# Fitting a nanobody to an Ig-like domain of IGSF10

An isoleucine lies exposed on a strand of our target, and residues from all three binding loops of a designed nanobody gather around it. The target is an Ig-like C2-type domain of human immunoglobulin superfamily member 10. The structures shown here, and whether binding rises or falls with each change, come from computation and have not been checked by experiment.

The target sequence: PRILERRTKEITVHSGSTVELKCRAEGRPSPTVTWILANQTVVSESSQGSRQAVVTVDGTLVLHNLSIYDRGFYKCVASNPGGQDSLLVKIQ

The starting nanobody: QLQLVESGGGLVQAGGSMRLSCAASRNILSYTTGWHRQAPGKQRELVAKIFVKVPNYADSVKGRFTISRDNTKNTVYLQMNSLKVEDTAVYYCAAYDFLRDLWYWGQGTQVTVSS

Structure prediction before any mutation:
Amino acid sequence: PRILERRTKEITVHSGSTVELKCRAEGRPSPTVTWILANQTVVSESSQGSRQAVVTVDGTLVLHNLSIYDRGFYKCVASNPGGQDSLLVKIQ
Amino acid sequence: QLQLVESGGGLVQAGGSMRLSCAASRNILSYTTGWHRQAPGKQRELVAKIFVKVPNYADSVKGRFTISRDNTKNTVYLQMNSLKVEDTAVYYCAAYDFLRDLWYWGQGTQVTVSS
């Protein structure tokens, strides 16, 4: 699978805002998109972690009501039987 | 630091089956985990890996080997069926930390397939 987003991402956000981190991926079969959050929690469309961190069907991670505790590195991993691809995003 | 301990290796006749286990010292849900092998005089090669519920296999083992993971036991398994003499190698458990870009390796377990 191949992630279609730019490889170098750094996003500056304000406390209390909502941000969307896109991770569109292509492949055959259609890849599963999983996010590894800064606190090392693993979330996906089928295995949501919290109300503040939701993964959509297209692989977008939506982070609600951001705080200083949400800073750090996030990793998107796209997987199918053919392999894996990953994308690192920094939130500051 | 993550520690990986393999078990289950040994001697088996061609056509037989064997199951390898790899116990991790902590939760491995955020890791891609699996096995690589190294036969005498050859380079270490990927055998199988699994992330969450998605496995990936080397072409040489597809249909014969099955990787699985029990996250409640922090353990990764490799079921090896229809074993061939060319499967003889030291099998290493491996885990990759996506956030830190670091690899962790076990000590290896010998698998010997006799004809």
């Amino acid at each position: 699978p191949r992630i279609l987003e730019r490889r170098t991402k750094e996003i500056t956000v304000h406390s209390g805002s909502t941000v969307e981190l896109k991770c569109r991926a292509e492949g055959r079969p259609s890849p599963t998109v999983t996010w590894i959050l800064a606190n090392q929690t693993v979330v996906s469309e089928s295995s949501q972690g919290s109300r503040q961190a939701v993964v959509t069907v297209d692989g977008t991670l939506v982070l609600h009501n951001l705080s200083i505790y949400d800073r750090g590195f996030y990793k998107c991993v796209a997987s199918n039987p053919g392999g894996q691809d990953s994308l690192l995003v920094k939130i500051q | 630091q993550l520690q990986l301990v393999e078990s289950g290796g040994g001697l088996v006749q061609a056509g037989g089956s064997m199951r390898l286990s790899c116990a991790a010292s902590r939760n491995i849900l955020s890791y891609t985990t699996g096995w690589h092998r190294q036969a005498p005089g050859k380079q270490r090669e990927l055998v199988a890996k699994i992330f969450v519920k998605v496995p990936n296999y080397a072409d040489s083992v597809k249909g014969r080997f099955t990787i699985s993971r029990d996250n409640t036991k922090n353990t990764v398994y490799l079921q090896m069926n229809s074993l061939k003499v060319e499967d003889t190698a030291v099998y290493y458990c491996a885990a990759y930390d996506f956030l830190r870009d670091l690899w962790y390796w076990g000590q290896g377990t010998q698998v010997t397939v006799s004809s």

Residues are numbered sequentially along each chain, without an antibody numbering scheme. Our isoleucine is target Ile36.

In the binder's CDR1, Leu29 rests on target Val42, Ser30 lies against Ile36, and Thr32 hydrogen-bonds to Gln84. In CDR2, Phe51 covers target Thr34, Ile36 and Val77, Val54 meets Ser79 and Asn80, and Asn56 hydrogen-bonds to the backbone of Asn80 and Pro81. In CDR3, Phe98 and Leu99 settle around target Ile36, Tyr74 and Lys75. Each mutant is compared with the running best, which begins as this design.

## L29S and V52P

What happens if a CDR1 leucine shrinks to serine while a CDR2 valine becomes proline? Together, the substitutions are predicted to improve binding, and both enter the running best.

Binder Ser29 gives up most of the leucine's contact with target Val42. Pro52, however, sits against target Thr34, which the valine only grazes, and neighbouring Phe51 gains a backbone hydrogen bond to target Ser79. Proline may hold CDR2 in a useful shape, although we cannot credit either substitution alone.

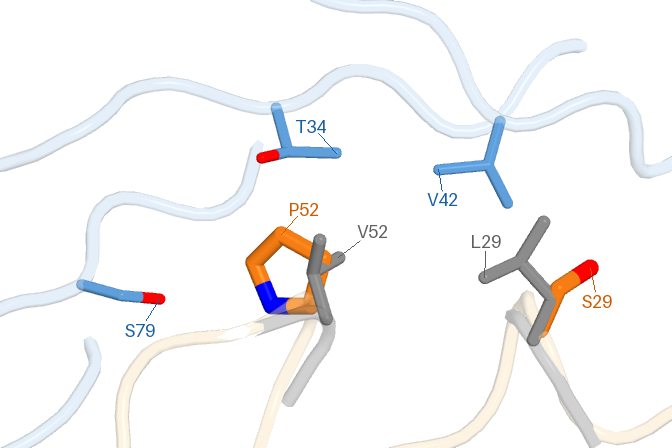
V52P and L29S, with old side chains in gray, new ones in orange, and target Thr34, Val42 and Ser79 in blue. Throughout, dashed lines are the polar contacts of just the one model drawn; a bond that most other predictions lack is treated as absent in the text.

## P55D and R100N

Suppose aspartate replaces a CDR2 proline and asparagine replaces a CDR3 arginine: which way does binding move? The pair is predicted to impair it severely, and the mutant has no reliable placement on the target.

Binder Pro55 only brushes target Pro81, as Arg100 does target Gln40, so direct contacts explain little. A looser loop or the shift toward negative charge could be responsible.

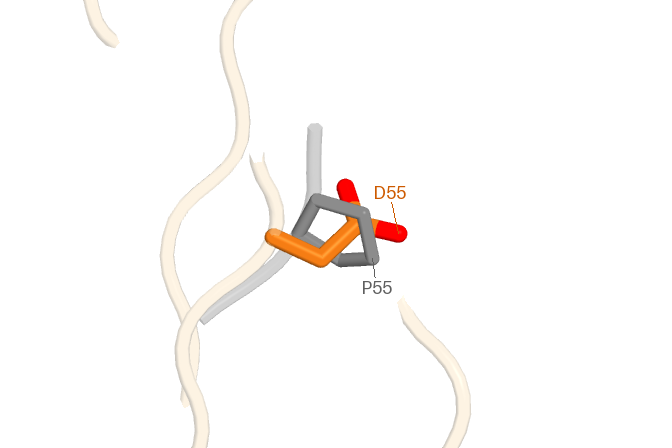
P55D, with the mutant laid onto the earlier design's pose.

## N56D and L99F

How about aspartate for asparagine in CDR2, with phenylalanine for leucine in CDR3? This combination is predicted to weaken binding greatly, and no convincing complex emerges.

In the running best, Asn56 bonds to the target backbone at Asn80 and Pro81, while Leu99 fits among target Ile36, Gln40, Tyr74 and Lys75. Aspartate cannot donate hydrogen bonds as an amide does, and phenylalanine may be too broad for the leucine's space. Either could account for the loss.

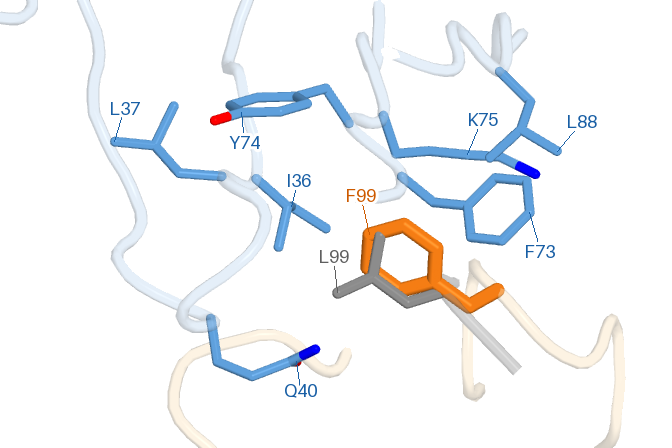
L99F among target Ile36, Leu37, Gln40, Phe73, Tyr74, Lys75 and Leu88.

## S30K

What does lysine do in place of the binder's Ser30? It is predicted to diminish binding sharply.

This small CDR1 residue starts out against target Ile36, and with lysine there the binder's position becomes uncertain. A long, charged side chain probably has trouble fitting so near a hydrophobic surface.

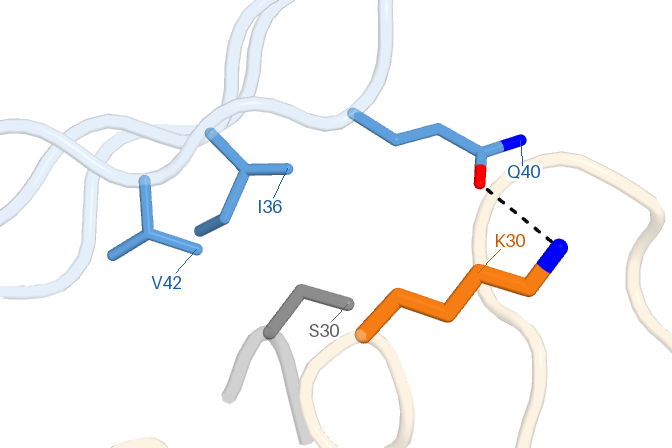
S30K beside target Ile36, Gln40 and Val42.

## V54Q

And if Val54 in CDR2 becomes the longer, polar glutamine? The substitution is predicted to be harmless but to bring no gain, so the running best keeps valine.

Binder Gln54 still lies against target Ser79 and Asn80, and it also reaches Pro81. Elsewhere, the hydrogen bonds from binder Thr32 to target Gln84 and from the Phe51 backbone to target Ser79 disappear. The gain and the losses may roughly cancel.

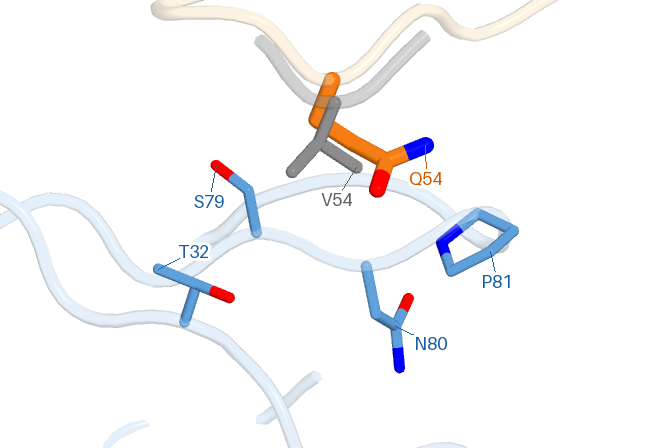
V54Q with target Thr32, Ser79, Asn80 and Pro81.

## I50F

What would you expect from exchanging the binder's Ile50 for phenylalanine? The exchange is predicted to be very harmful, leaving no dependable model of the complex.

This CDR2 isoleucine hardly reaches target Gln84, so lost contact is a poor explanation. The larger ring may instead disturb the nanobody's own packing next to Phe51.

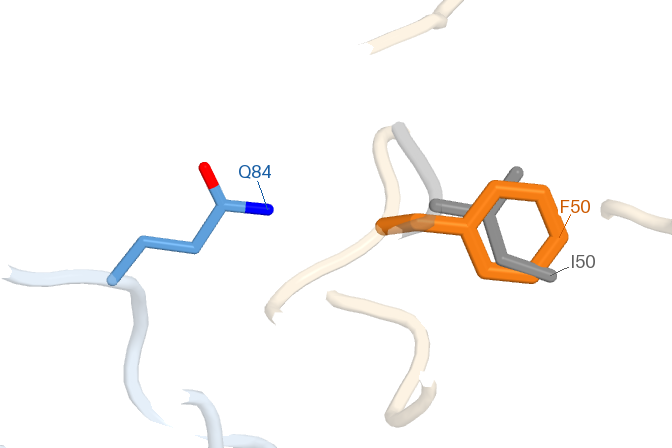
I50F near target Gln84, with the mutant superimposed on the earlier design's pose.

## F51P

One residue along, how does proline fare in place of Phe51? It is predicted to weaken binding drastically, and the mutant cannot be placed with confidence.

The binder's phenylalanine spans target Thr34, Ile36 and Val77, and its backbone bonds to Ser79. Proline removes the aromatic ring, restricts the backbone and has no amide hydrogen, so it plausibly undermines both kinds of interaction.

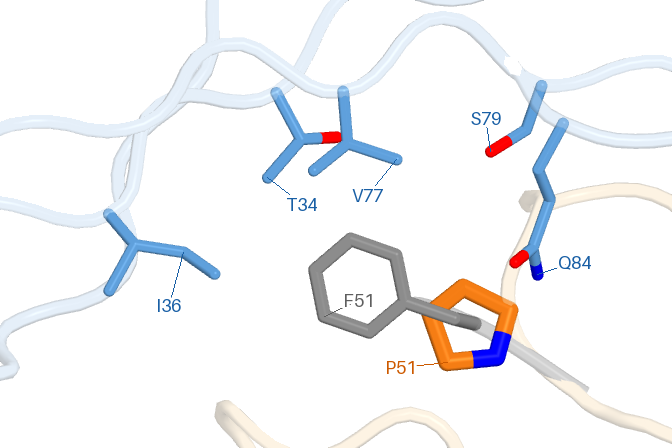
F51P laid onto the earlier design's pose, with target Thr34, Ile36, Val77, Ser79 and Gln84.

## P52A and R100L

What follows when binder Pro52 becomes alanine and Arg100 becomes leucine? These substitutions are predicted to impair binding, and neither is kept.

Ala52 scarcely reaches target Thr34, and Leu100 has no lasting contact where arginine skims target Gln40. Binder Phe51 also loses its backbone bond to target Ser79, and Leu99 comes away from Gln40. This fits the idea that Pro52 organizes CDR2, though R100L may share the blame.

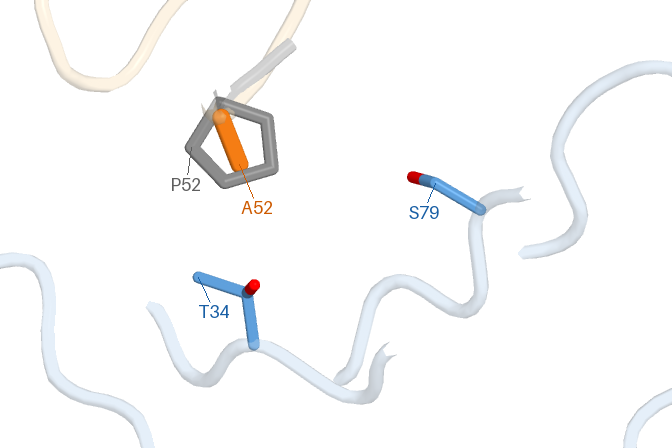
P52A next to target Thr34 and Ser79.

## F98H

In CDR3, what comes of trading phenylalanine for the smaller, more polar histidine? The trade is predicted to strengthen binding, and His98 joins the running best.

Histidine preserves the packing against target Ile36, Lys75 and Val77 and the backbone hydrogen bond to Lys75, while letting go of Ser86. Binder Ser30 now touches and hydrogen-bonds to target Gln40, and Leu99 reaches target Ala38, although binder Thr32 loses its bond to Gln84. The smaller ring may let the loops settle toward the target's Ala38 and Gln40.

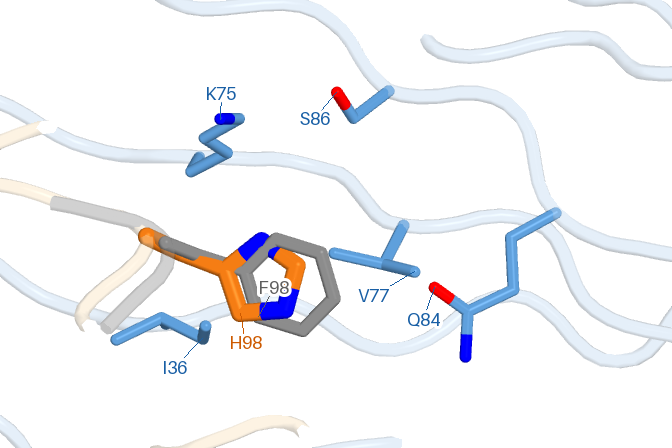
F98H with target Ile36, Lys75, Val77, Gln84 and Ser86.

## T32L

With that bond to Gln84 gone, what if binder Thr32 becomes leucine? The change is predicted to diminish binding greatly, and no clear bound arrangement remains.

The threonine now makes only glancing contact with target Gln84, which cannot explain so large an effect. Perhaps there is too little room for leucine at the base of CDR1.

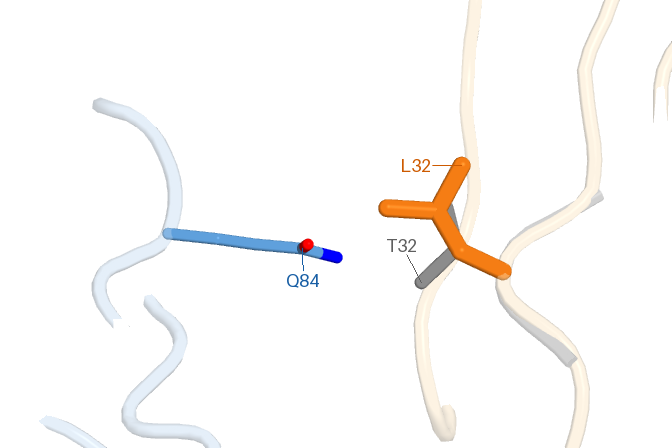
Binder T32L near target Gln84, with the mutant overlaid on the earlier design's pose.

## V54H

Back at binder position 54, how does histidine compare with valine? Here it is predicted to be harmful, so valine stays.

His54 keeps target Ser79 but leaves Asn80 for the target's own Thr32, and the backbone bond from binder Phe51 to Ser79 is lost. Glutamine loses that bond too without a net penalty, so the difference may lie in the missing Asn80 contact or the rigid ring.

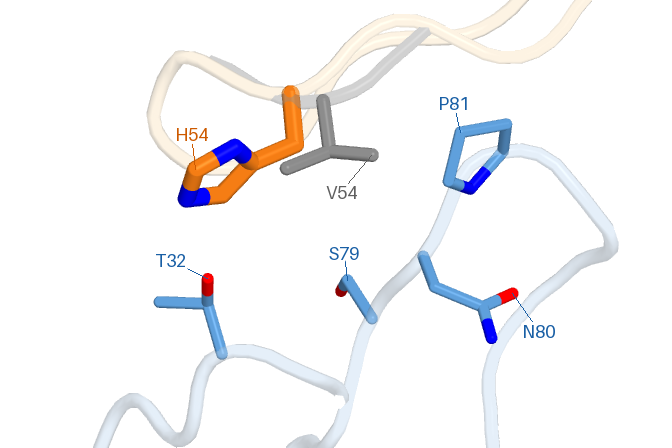
V54H alongside target Thr32, Ser79, Asn80 and Pro81.

## N56L and D97Y

What do leucine at binder position 56 and tyrosine at 97 do together? They are predicted to impair binding by a wide margin.

Leu56 lies along target Pro81, Gly82 and Gly83 but lacks the asparagine's hydrogen bonds to the backbone. Tyr97 packs against and bonds to target Gln40, which aspartate only grazes, while binder Ser30 loses its hold there and Lys49 leaves target Gln84. Binder Thr32 regains its bond to Gln84, and Asp101 forms a salt bridge with target Lys75. The new interactions apparently fail to repay the lost ones, though we cannot divide the cost between the substitutions.

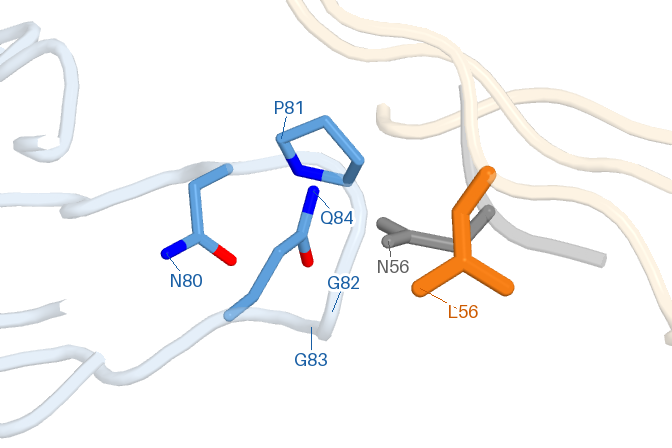
N56L beside target Asn80, Pro81, Gly82, Gly83 and Gln84.

## L99M

Does it matter whether binder position 99 holds leucine or methionine? Methionine is predicted to weaken binding.

It retains target Ile36, Phe73, Tyr74 and Lys75 but misses Ala38 and Gln40. Binder Ser30 shifts its packing from Gln40 to Ile36, and target Gln84 loses binder Lys49 while recovering its bond with binder Thr32. Leucine's branched shape seems to fill this patch better than a flexible, unbranched chain.

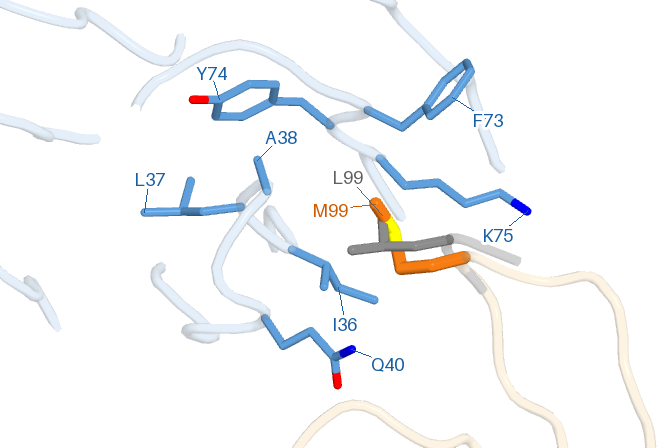
L99M among target Ile36, Leu37, Ala38, Gln40, Phe73, Tyr74 and Lys75.

## S29A

What is the effect of removing the hydroxyl from binder Ser29? Alanine is predicted to leave binding about the same, and the running best keeps serine.

Both residues merely brush target Val42, and no other contact changes. The hydroxyl appears to contribute little.

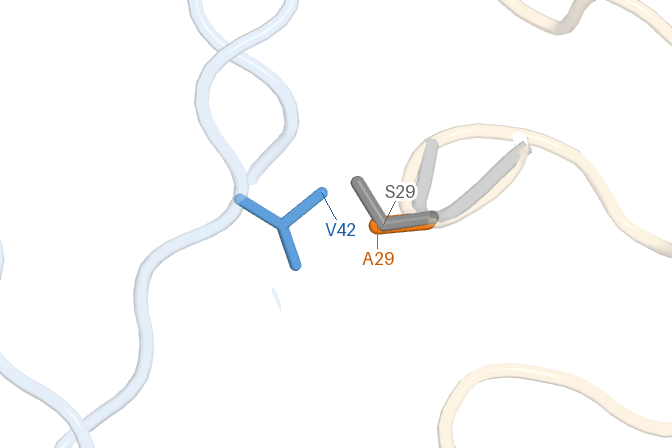
S29A near target Val42.

## F51Y

And what about adding a hydroxyl to binder Phe51? Tyrosine is predicted to be highly harmful, with no trustworthy placement for the mutant.

The phenylalanine ring lies on a largely nonpolar surface formed by target Thr34, Ile36 and Val77. An added hydroxyl might clash there, or be buried without a hydrogen-bonding partner.

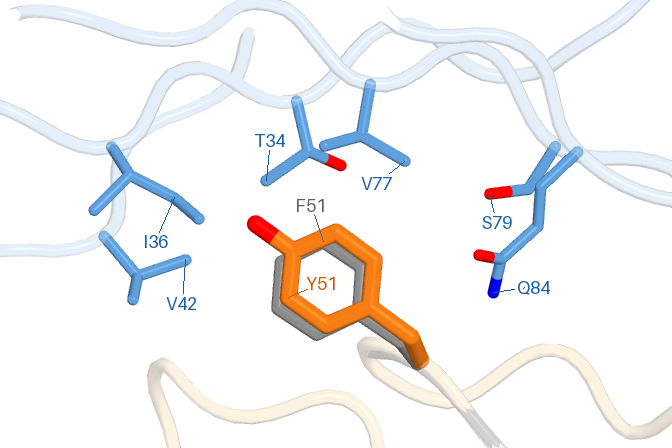
F51Y superimposed on the earlier design's pose, with target Thr34, Ile36, Val42, Val77, Ser79 and Gln84.

## D97T

How does the binder respond to threonine in place of Asp97? The substitution is predicted to diminish binding and is not adopted.

The aspartate's faint contact with target Gln40 fades, and binder Lys49 no longer rests on target Gln84. That Lys49 contact also vanishes in the mutant carrying D97Y, so Asp97 may help to position other binder residues.

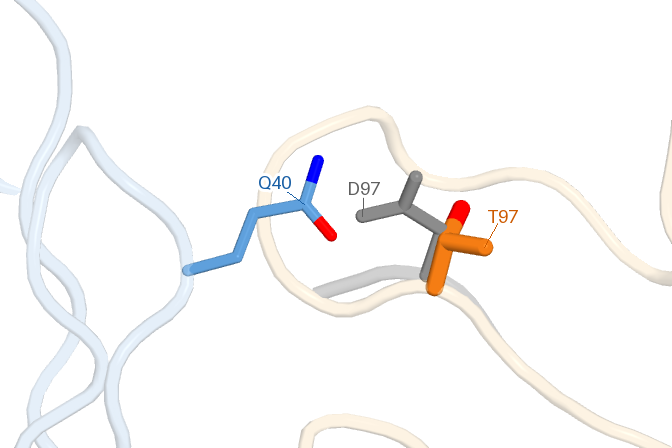
D97T near target Gln40.

## The design with L29S, V52P and F98H

The overall best carries these three substitutions, which together are predicted to boost binding greatly over the start. Its interface is modelled with moderate confidence.

Its sequence: QLQLVESGGGLVQAGGSMRLSCAASRNISSYTTGWHRQAPGKQRELVAKIFPKVPNYADSVKGRFTISRDNTKNTVYLQMNSLKVEDTAVYYCAAYDHLRDLWYWGQGTQVTVSS

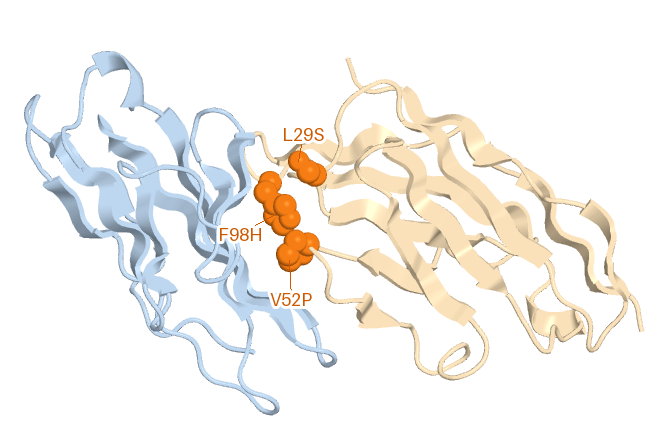
The whole final complex, with the target in pale blue, the binder in pale orange, and the side chains changed by L29S, V52P and F98H as orange spheres.

So what does this target want from a binder? The predictions favor closely fitted cover for target Ile36 and its neighbours: phenylalanine at binder position 51, the compact histidine ring at 98 and branched leucine at 99. Hydrogen bonds surround that core, running from the backbones of binder Phe51 and His98 to target Ser79 and Lys75, from the Asn56 amide to the target backbone at Asn80 and Pro81, and from small Ser30 to target Gln40.

They also favor proline at binder position 52, although the evidence for it, as for Asn56, comes from paired substitutions. There is some freedom at the edges, where position 29 accepts serine or alanine and position 54 accepts valine or glutamine.

The predictions argue against tyrosine or proline at binder position 51, lysine at 30, histidine at 54 and methionine at 99. They also favor keeping binder Thr32, Ile50 and Asp97. These residues hardly touch the target, yet each replacement tried is predicted to weaken binding, perhaps because they support the loops that do.